Researcher: The target is a DUF3562 domain-containing protein from Streptomyces: MHGHKAPEETERDAVLTVAERLKAVYAGRCAPEEIDAAVATAYAALRDRPVRAFIPVLVERRVRRMLKGPAN

The starting antibody Fv, numbered sequentially along each chain, is: VH: QVQLVQSGAEVKKPGASVKVSCKASGYTFTGAYINWMRQAPGQGLEWMGWINANSGEPTYADKFQGRVTFTLDTSISTAYMELSRLRSDDTAVYYCARSGPDVDNLFAMDIWGQGTLVTVSS VL: DVVMTQSPLSLPVTLGQPASISCRSSQSLVDNNGYTFLHWYLQKPGQSPQLLIYEVSNRASGVPDRFSGSGSGTDFTLKISRVEAEDVGVYYCMQIYSYPFTFGQGTKLEIK

Structure prediction before any mutation:
């Protein structure tokens, strides 16, 4: 019945990739579960964004701002 | 160095199609979007749409929907724009430009191709 | 469509004097996170456009600090504190808040 990922699934996968990259960048400064929580919060805040292509970048920018520290 | 190099000038008759290429070098092609713009002689810039170089998913401005097609050949880091059913008012310089994936500049178009003049005349 | 309106469309300036370009959008360019989706480009004579200012006020790499951007919501301004000969060209604001992305009409800066 279904052969391809839905656009929402593709978007979620991209956001999960952002979360994994941030865990690497903030290793030793933030717990992985803090990163997951921050990503989930940032993602939820963007539910009404009209251009969905921006979502992974906007999530990353918001999470970096929430963590308020230099990246590794 | 990062650059986008476009195909050469084209002269077309009304009703024909044109396909402009945009070859990327110096960065990871699949990490960015390729925008297409045009600029009629003496006029301003007009966004035609963009394509995600990773997924191949295009977005077209409504004005061009049904006449323009964006495609990719990722094996040679090249994007294409094809505009069909050409009219004399499609005469313009066509530009490609990259956006992303750098989060620091919010999808700004930081590298532009040199432009391709397409002239449509009978 | 979001309409971007620039003024003036023609801007003759005496060398060494300040210049100011206005850009107004038909709707807010600010998202729920406070990001503003507004960039400025410069097209020098005979050249492709180049990024000048991104996200309202951030200078692109290599752009002199005599260029500054400001504004919020729907009203944006690009300023040049002291115009130099190399600043001649057409300035465009661009919104990327919603599809289709749109440019202002352009402001042609000339030395008089």
């Amino acid at each position: 019945m279904h052969g391809h990922k839905a656009p929402e699934e593709t978007e979620r996968d991209a956001v999960l990739t952002v979360a994994e990259r941030l865990k690497a960048v903030y290793a030793g400064r933030c717990a992985p579960e803090e990163i997951d929580a921050a990503v989930a919060t940032a993602y939820a805040a963007l539910r009404d964004r009209p251009v969905r292509a921006f979502i992974p970048v906007l999530v990353e920018r918001r999470v970096r701002r929430m963590l308020k520290g230099p990246a590794n | 160095q990062v650059q986008l190099v476009q195909s050469g000038a084209e002269v077309k008759k009304p009703g024909a199609s044109v396909k402009v290429s945009c070859k990327a070098s110096g960065y990871t092609f699949t990490g960015a979007y390729i925008n297409w713009m045009r600029q009629a002689p003496g006029q301003g810039l007009e966004w035609m749409g963009w394509i995600n170089a990773n997924s191949g998913e295009p977005t077209y401005a409504d004005k061009f929907q049904g006449r323009v097609t964006f495609t990719l050949d990722t094996s040679i880091s090249t994007a294409y724009m094809e505009l069909s059913r050409l009219r004399s008012d499609d005469t313009a310089v066509y530009y490609c430009a990259r956006s992303g994936p750098d989060v620091d500049n919010l999808f700004a178009m930081d590298i532009w191709g040199q432009g391709t003049l397409v002239t449509v005349s009978s | 469509d979001v309409v971007m309106t620039q003024s003036p469309l023609s801007l003759p300036v005496t060398l060494g004097q300040p210049a100011s370009i206005s850009c107004r959008s038909s709707q807010s360019l600010v998202d729920n996170n406070g990001y503003t989706f507004l960039h400025w480009y410069l097209q020098k004579p005979g050249q492709s456009p180049q990024l000048l200012i991104y996200e309202v006020s951030n200078r692109a790499s290599g752009v002199p600090d005599r260029f500054s951007g400001s504004g919020s919501g729907t009203d944006f301004t690009l300023k040049i504190s002291r115009v130099e000969a190399e600043d001649v060209g057409v300035y465009y604001c661009m919104q990327i808040y919603s599809y289709p992305f749109t440019f202002g009409q352009g402001t042609k800066l000339e030395i008089k």

Modeller: All structures and effects here come from computational assessment of the interface, not from experiments.

Researcher: What do light-chain D31P, Y97W and Y99L do together?

Modeller: Predicted binding is far weaker. Originally, light-chain Y97 rests against target R49 and P50, with a backbone hydrogen bond to R49, and light-chain Y99 meets target V51. The candidate cannot be placed reliably on the target, and no single substitution can be blamed.

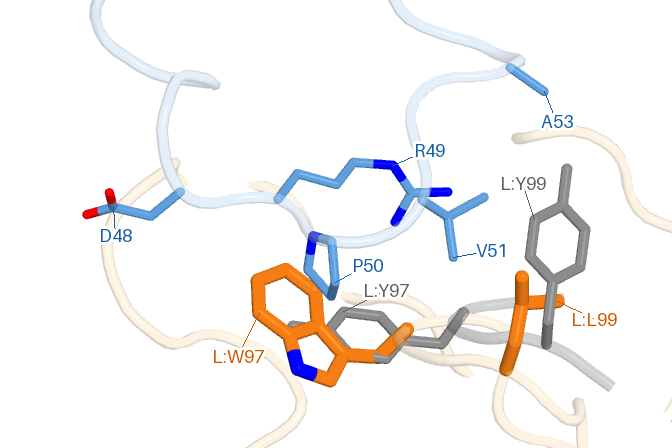
Light-chain Y97W and Y99L near target R49, P50 and V51, with old side chains gray, new ones orange and target residues blue. Throughout, dashed lines are the polar contacts of just the one model drawn; the description keeps to bonds found in a majority of the models.

Researcher: What about light-chain I96F?

Modeller: It underperforms in silico. Isoleucine sits against target F54, whereas phenylalanine trades that contact for a backbone hydrogen bond to target R49. Light-chain F101 also loses target F54, suggesting that the larger ring disturbs this hydrophobic cluster.

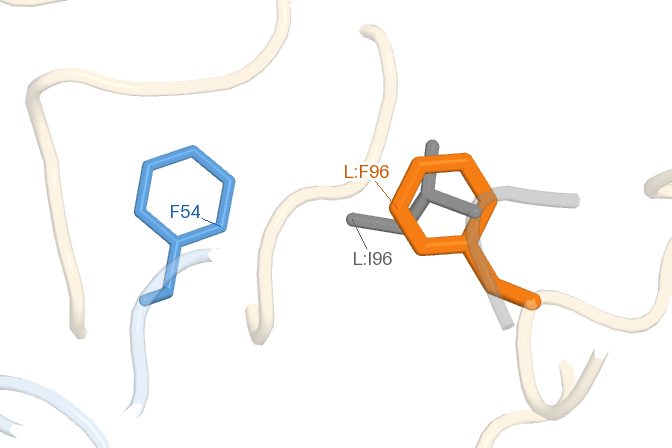
Light-chain I96F beside target F54.

Researcher: And light-chain Y99F?

Modeller: Predicted binding is about the same, so tyrosine stays. Either ring lies against target V51, which suggests that the hydroxyl contributes little.

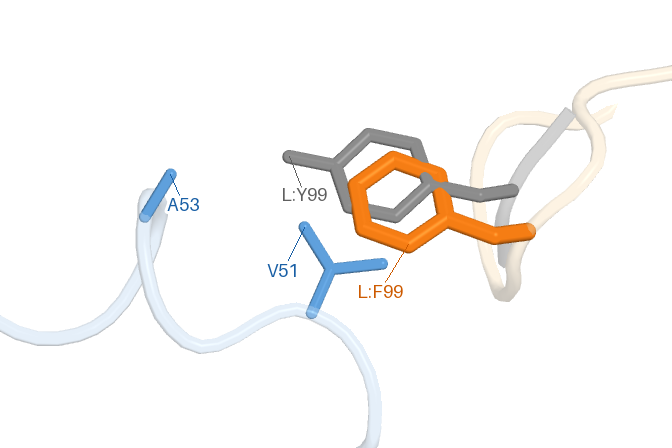
Light-chain Y99F near target V51 and A53.

Researcher: How does heavy-chain F107W fare?

Modeller: It is predicted to destabilize the complex severely. The phenylalanine nestles against target F54 and V57, while tryptophan yields no dependable bound structure. Its double ring may be too large for the space.

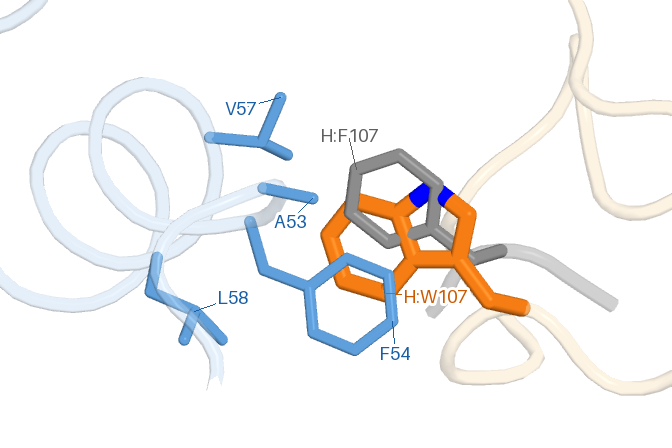
Heavy-chain F107W near target F54 and V57.

Researcher: What happens with light-chain E55D?

Modeller: It is expected to reduce affinity. Glutamate forms a salt bridge with target R61, but aspartate makes no lasting contact with the target. The charge is the same, so the shorter side chain probably lacks the reach.

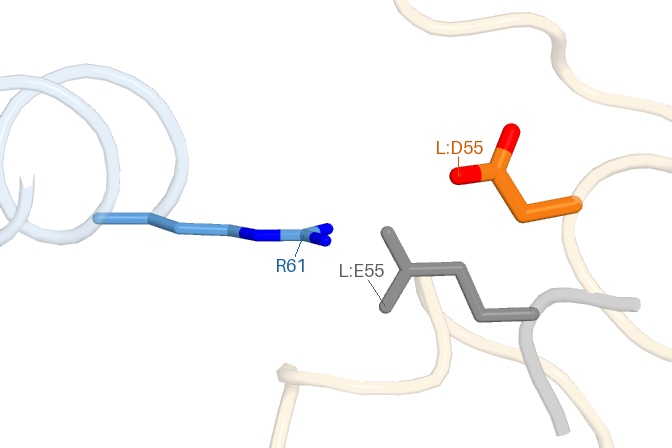
Light-chain E55D beside target R61.

Researcher: What does light-chain Y35H do?

Modeller: The candidate performs much like the start in silico and is not kept. Histidine preserves tyrosine's packing against target L58 and R61 and adds a hydrogen bond to R61. However, light-chain N33 loses its hydrogen bond to target R62, possibly offsetting that gain.

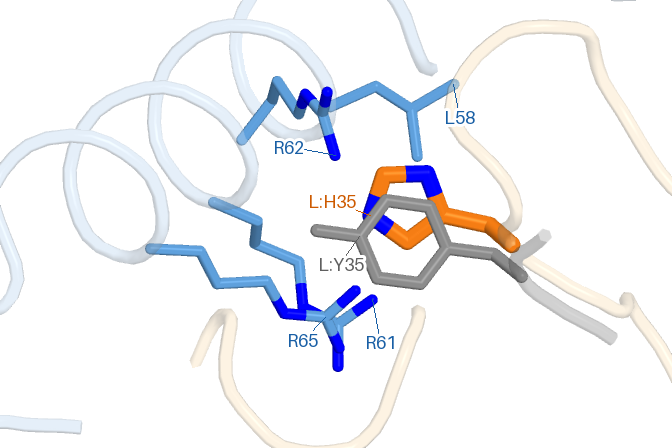
Light-chain Y35H among target L58, R61, R62 and R65.

Researcher: And light-chain Y35D?

Modeller: Predicted binding is stronger, and this becomes the running best. Aspartate exchanges tyrosine's packing against target L58 and R61 for salt bridges with target R61 and R65. A negative charge appears to suit this arginine-rich stretch of helix better than either ring.

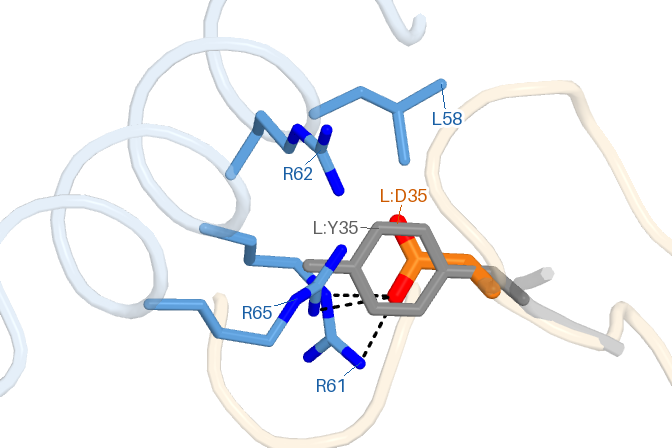
Light-chain Y35D among target L58, R61, R62 and R65.

Researcher: What comes of adding light-chain D31M, N33V and E55W?

Modeller: This candidate is expected to be a weaker binder than the running best. Light-chain M31 contacts target D48 as well as R49, while light-chain V33 gives up asparagine's packing against target L46 and R62. Light-chain W55 leans on target L58 and R61, replacing the salt bridge to R61. Losing that bridge may matter, as with light-chain E55D, but the binder also shifts position and the substitutions cannot be judged separately.

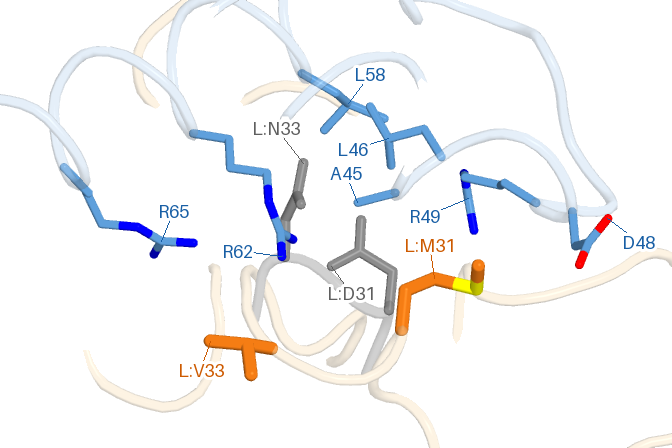
Light-chain D31M and N33V near target L46, D48, R49 and R62.

Researcher: How about light-chain D31Q alone?

Modeller: Predicted binding is weaker. Aspartate lies against target R49, and glutamine keeps that contact while reaching target L46, which light-chain N33 no longer touches. Removing a negative charge beside the arginine plausibly costs more than the new contact returns.

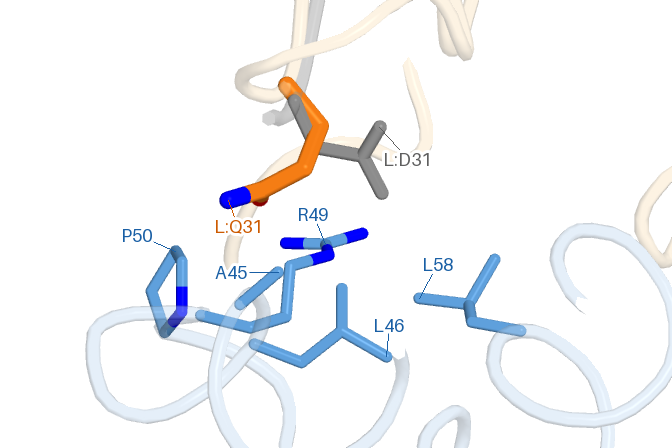
Light-chain D31Q near target L46 and R49.

Researcher: What is the effect of light-chain F37W?

Modeller: It is expected to reduce affinity sharply. Phenylalanine fits among target R49, F54 and L58, whereas no trustworthy arrangement emerges with tryptophan. This site may have little room for a different shape.

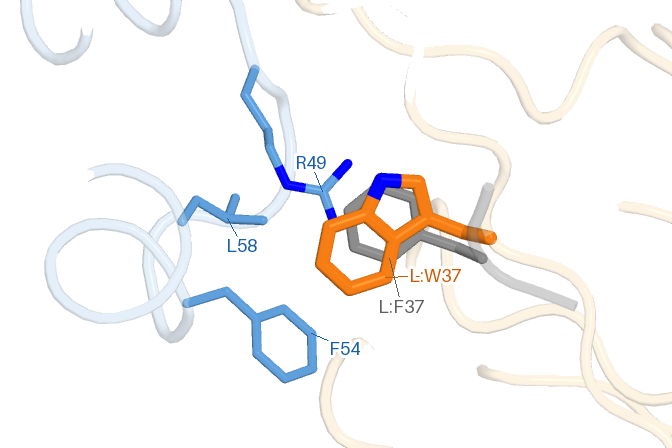
Light-chain F37W among target R49, F54 and L58.

Researcher: And light-chain Y99L on its own?

Modeller: It outperforms the running best in silico and is carried forward with light-chain Y35D. Tyrosine rests against target V51, which leucine only grazes. Elsewhere, heavy-chain W50 gains contact with target A53, and heavy-chain D104 loses a backbone hydrogen bond to target R61. These contacts do not readily explain the gain, since the same W50 contact appears with the neutral light-chain Y99F.

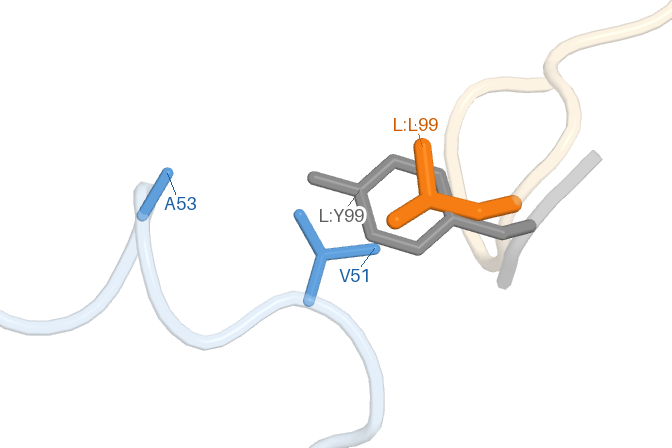
Light-chain Y99L near target V51 and A53.

Researcher: What about combining light-chain F37L, I96F and Y97R?

Modeller: The candidate is expected to be a much weaker binder. Between them, the original residues cover target R49, P50, F54 and L58, and after substitution the binding geometry is uncertain. Light-chain I96F is unfavorable alone in the starting design, and the new arginine might repel target R49, but each one's share is unresolved.

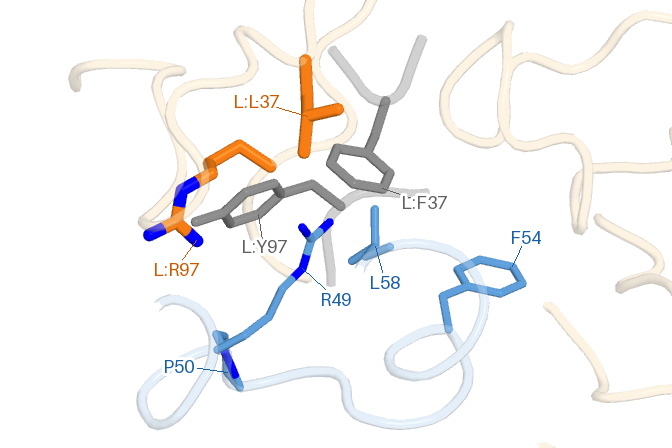
Light-chain Y97R and F37L near target R49, P50, F54 and L58.

Researcher: How does heavy-chain F107M compare?

Modeller: It underperforms badly in silico, although methionine touches target F54 and V57 just as phenylalanine does. Other heavy-chain residues gain hydrogen bonds, but light-chain D31 loses the salt bridge it now makes with target R49, and light-chain N33 loses hydrogen bonds to target R62 and the L58 backbone. A flexible side chain may seat the interface less well than the rigid phenyl ring.

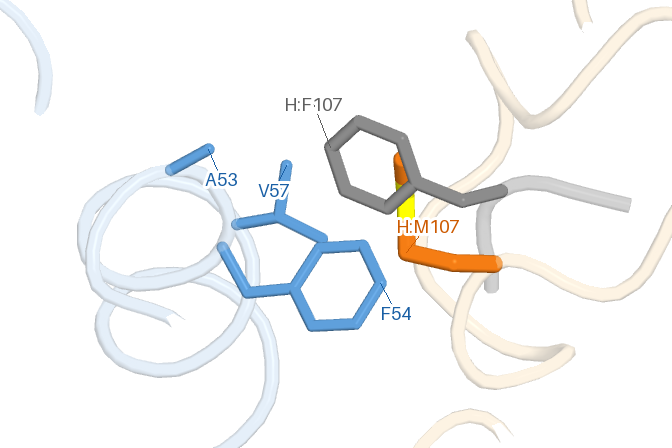
Heavy-chain F107M near target F54 and V57.

Researcher: What do heavy-chain G100L and N105L do with light-chain N33F?

Modeller: Together they are predicted to stabilize the complex, and all three join the running best. Neither leucine makes a persistent target contact. Light-chain F33 gives up asparagine's hydrogen bonds to target L58, R62 and R65, but extends its packing from target L46 and R62 to include A42 and A45. Covering that nonpolar helical patch may help, though the leucines could also contribute by shaping their loop.

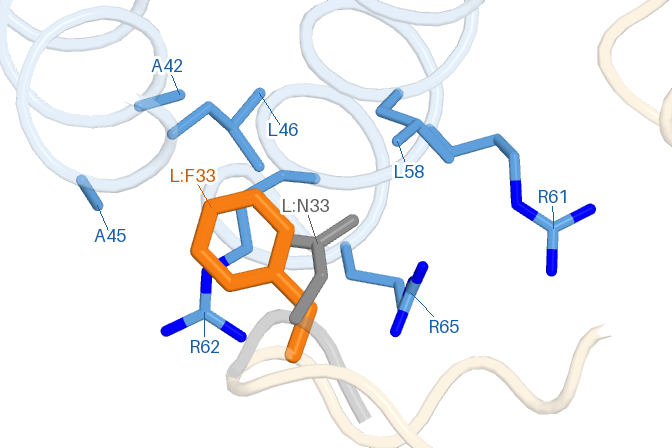
Light-chain N33F near target A42, A45, L46 and R62.

Researcher: What does light-chain Y97W do by itself?

Modeller: Expected affinity is essentially unchanged, so the running best stands. Both rings lie against target R49 and P50, and the larger one finds no new partner.

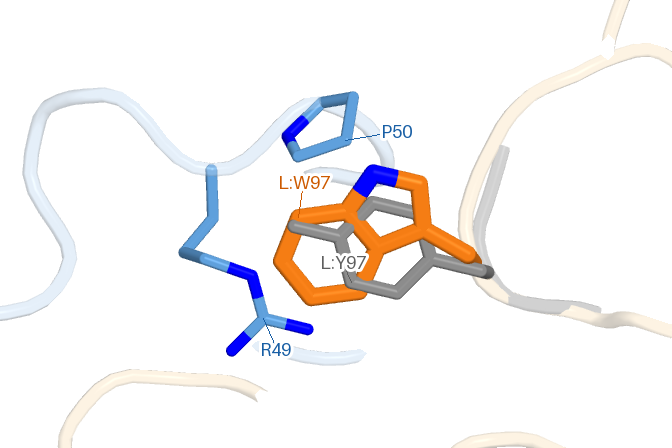
Light-chain Y97W beside target R49 and P50.

Researcher: And heavy-chain Y33F?

Modeller: Predicted binding holds level, and the substitution is not kept. Phenylalanine retains tyrosine's contact with target A53, although heavy-chain W50 loses its own contact there. The hydroxyl seems dispensable.

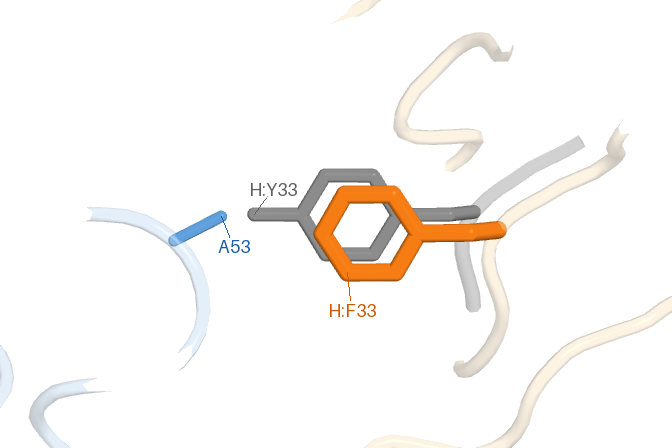
Heavy-chain Y33F beside target A53.

Researcher: Which candidate is best overall?

Modeller: It carries light-chain N33F, Y35D and Y99L with heavy-chain G100L and N105L. Its predicted binding is far stronger than the starting design's, and its interface is modelled with confidence.

Its sequence is: VH: QVQLVQSGAEVKKPGASVKVSCKASGYTFTGAYINWMRQAPGQGLEWMGWINANSGEPTYADKFQGRVTFTLDTSISTAYMELSRLRSDDTAVYYCARSLPDVDLLFAMDIWGQGTLVTVSS VL: DVVMTQSPLSLPVTLGQPASISCRSSQSLVDNFGDTFLHWYLQKPGQSPQLLIYEVSNRASGVPDRFSGSGSGTDFTLKISRVEAEDVGVYYCMQIYSLPFTFGQGTKLEIK

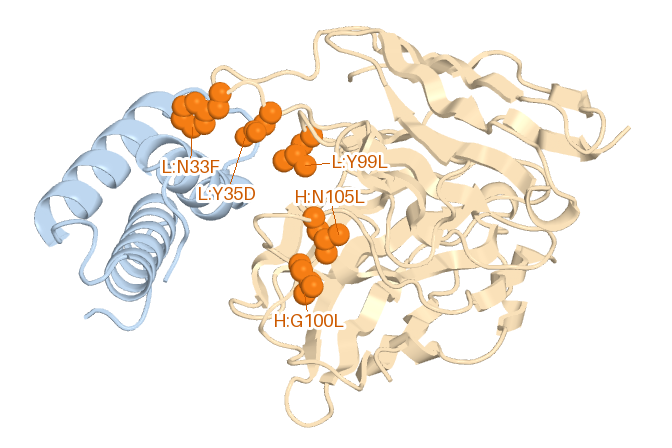
The whole final complex, with the target pale blue, the binder pale orange and side chains that differ from the start as orange spheres.

Researcher: What does this target want from a binder?

Modeller: The predictions favor a closely fitted hydrophobic center around target F54, V57 and L58, with phenylalanine at heavy-chain 107 and light-chain 37, and isoleucine at light-chain 96. Heavy-chain W50 and light-chain F101 also line this patch, though neither is varied.

Around that center, they favor acidic side chains facing the target's arginines: light-chain D31 with target R49, light-chain D35 with target R61 and R65, and the longer light-chain E55 with target R61.

At the edges, either tested aromatic ring serves at light-chain 97 and heavy-chain 33, and leucine is preferred at light-chain 99. Light-chain F33 over target A42, A45 and L46 has support only alongside heavy-chain L100 and L105.

The predictions argue against enlarging the central side chains, replacing heavy-chain F107 with methionine, shortening light-chain E55 or neutralizing light-chain D31.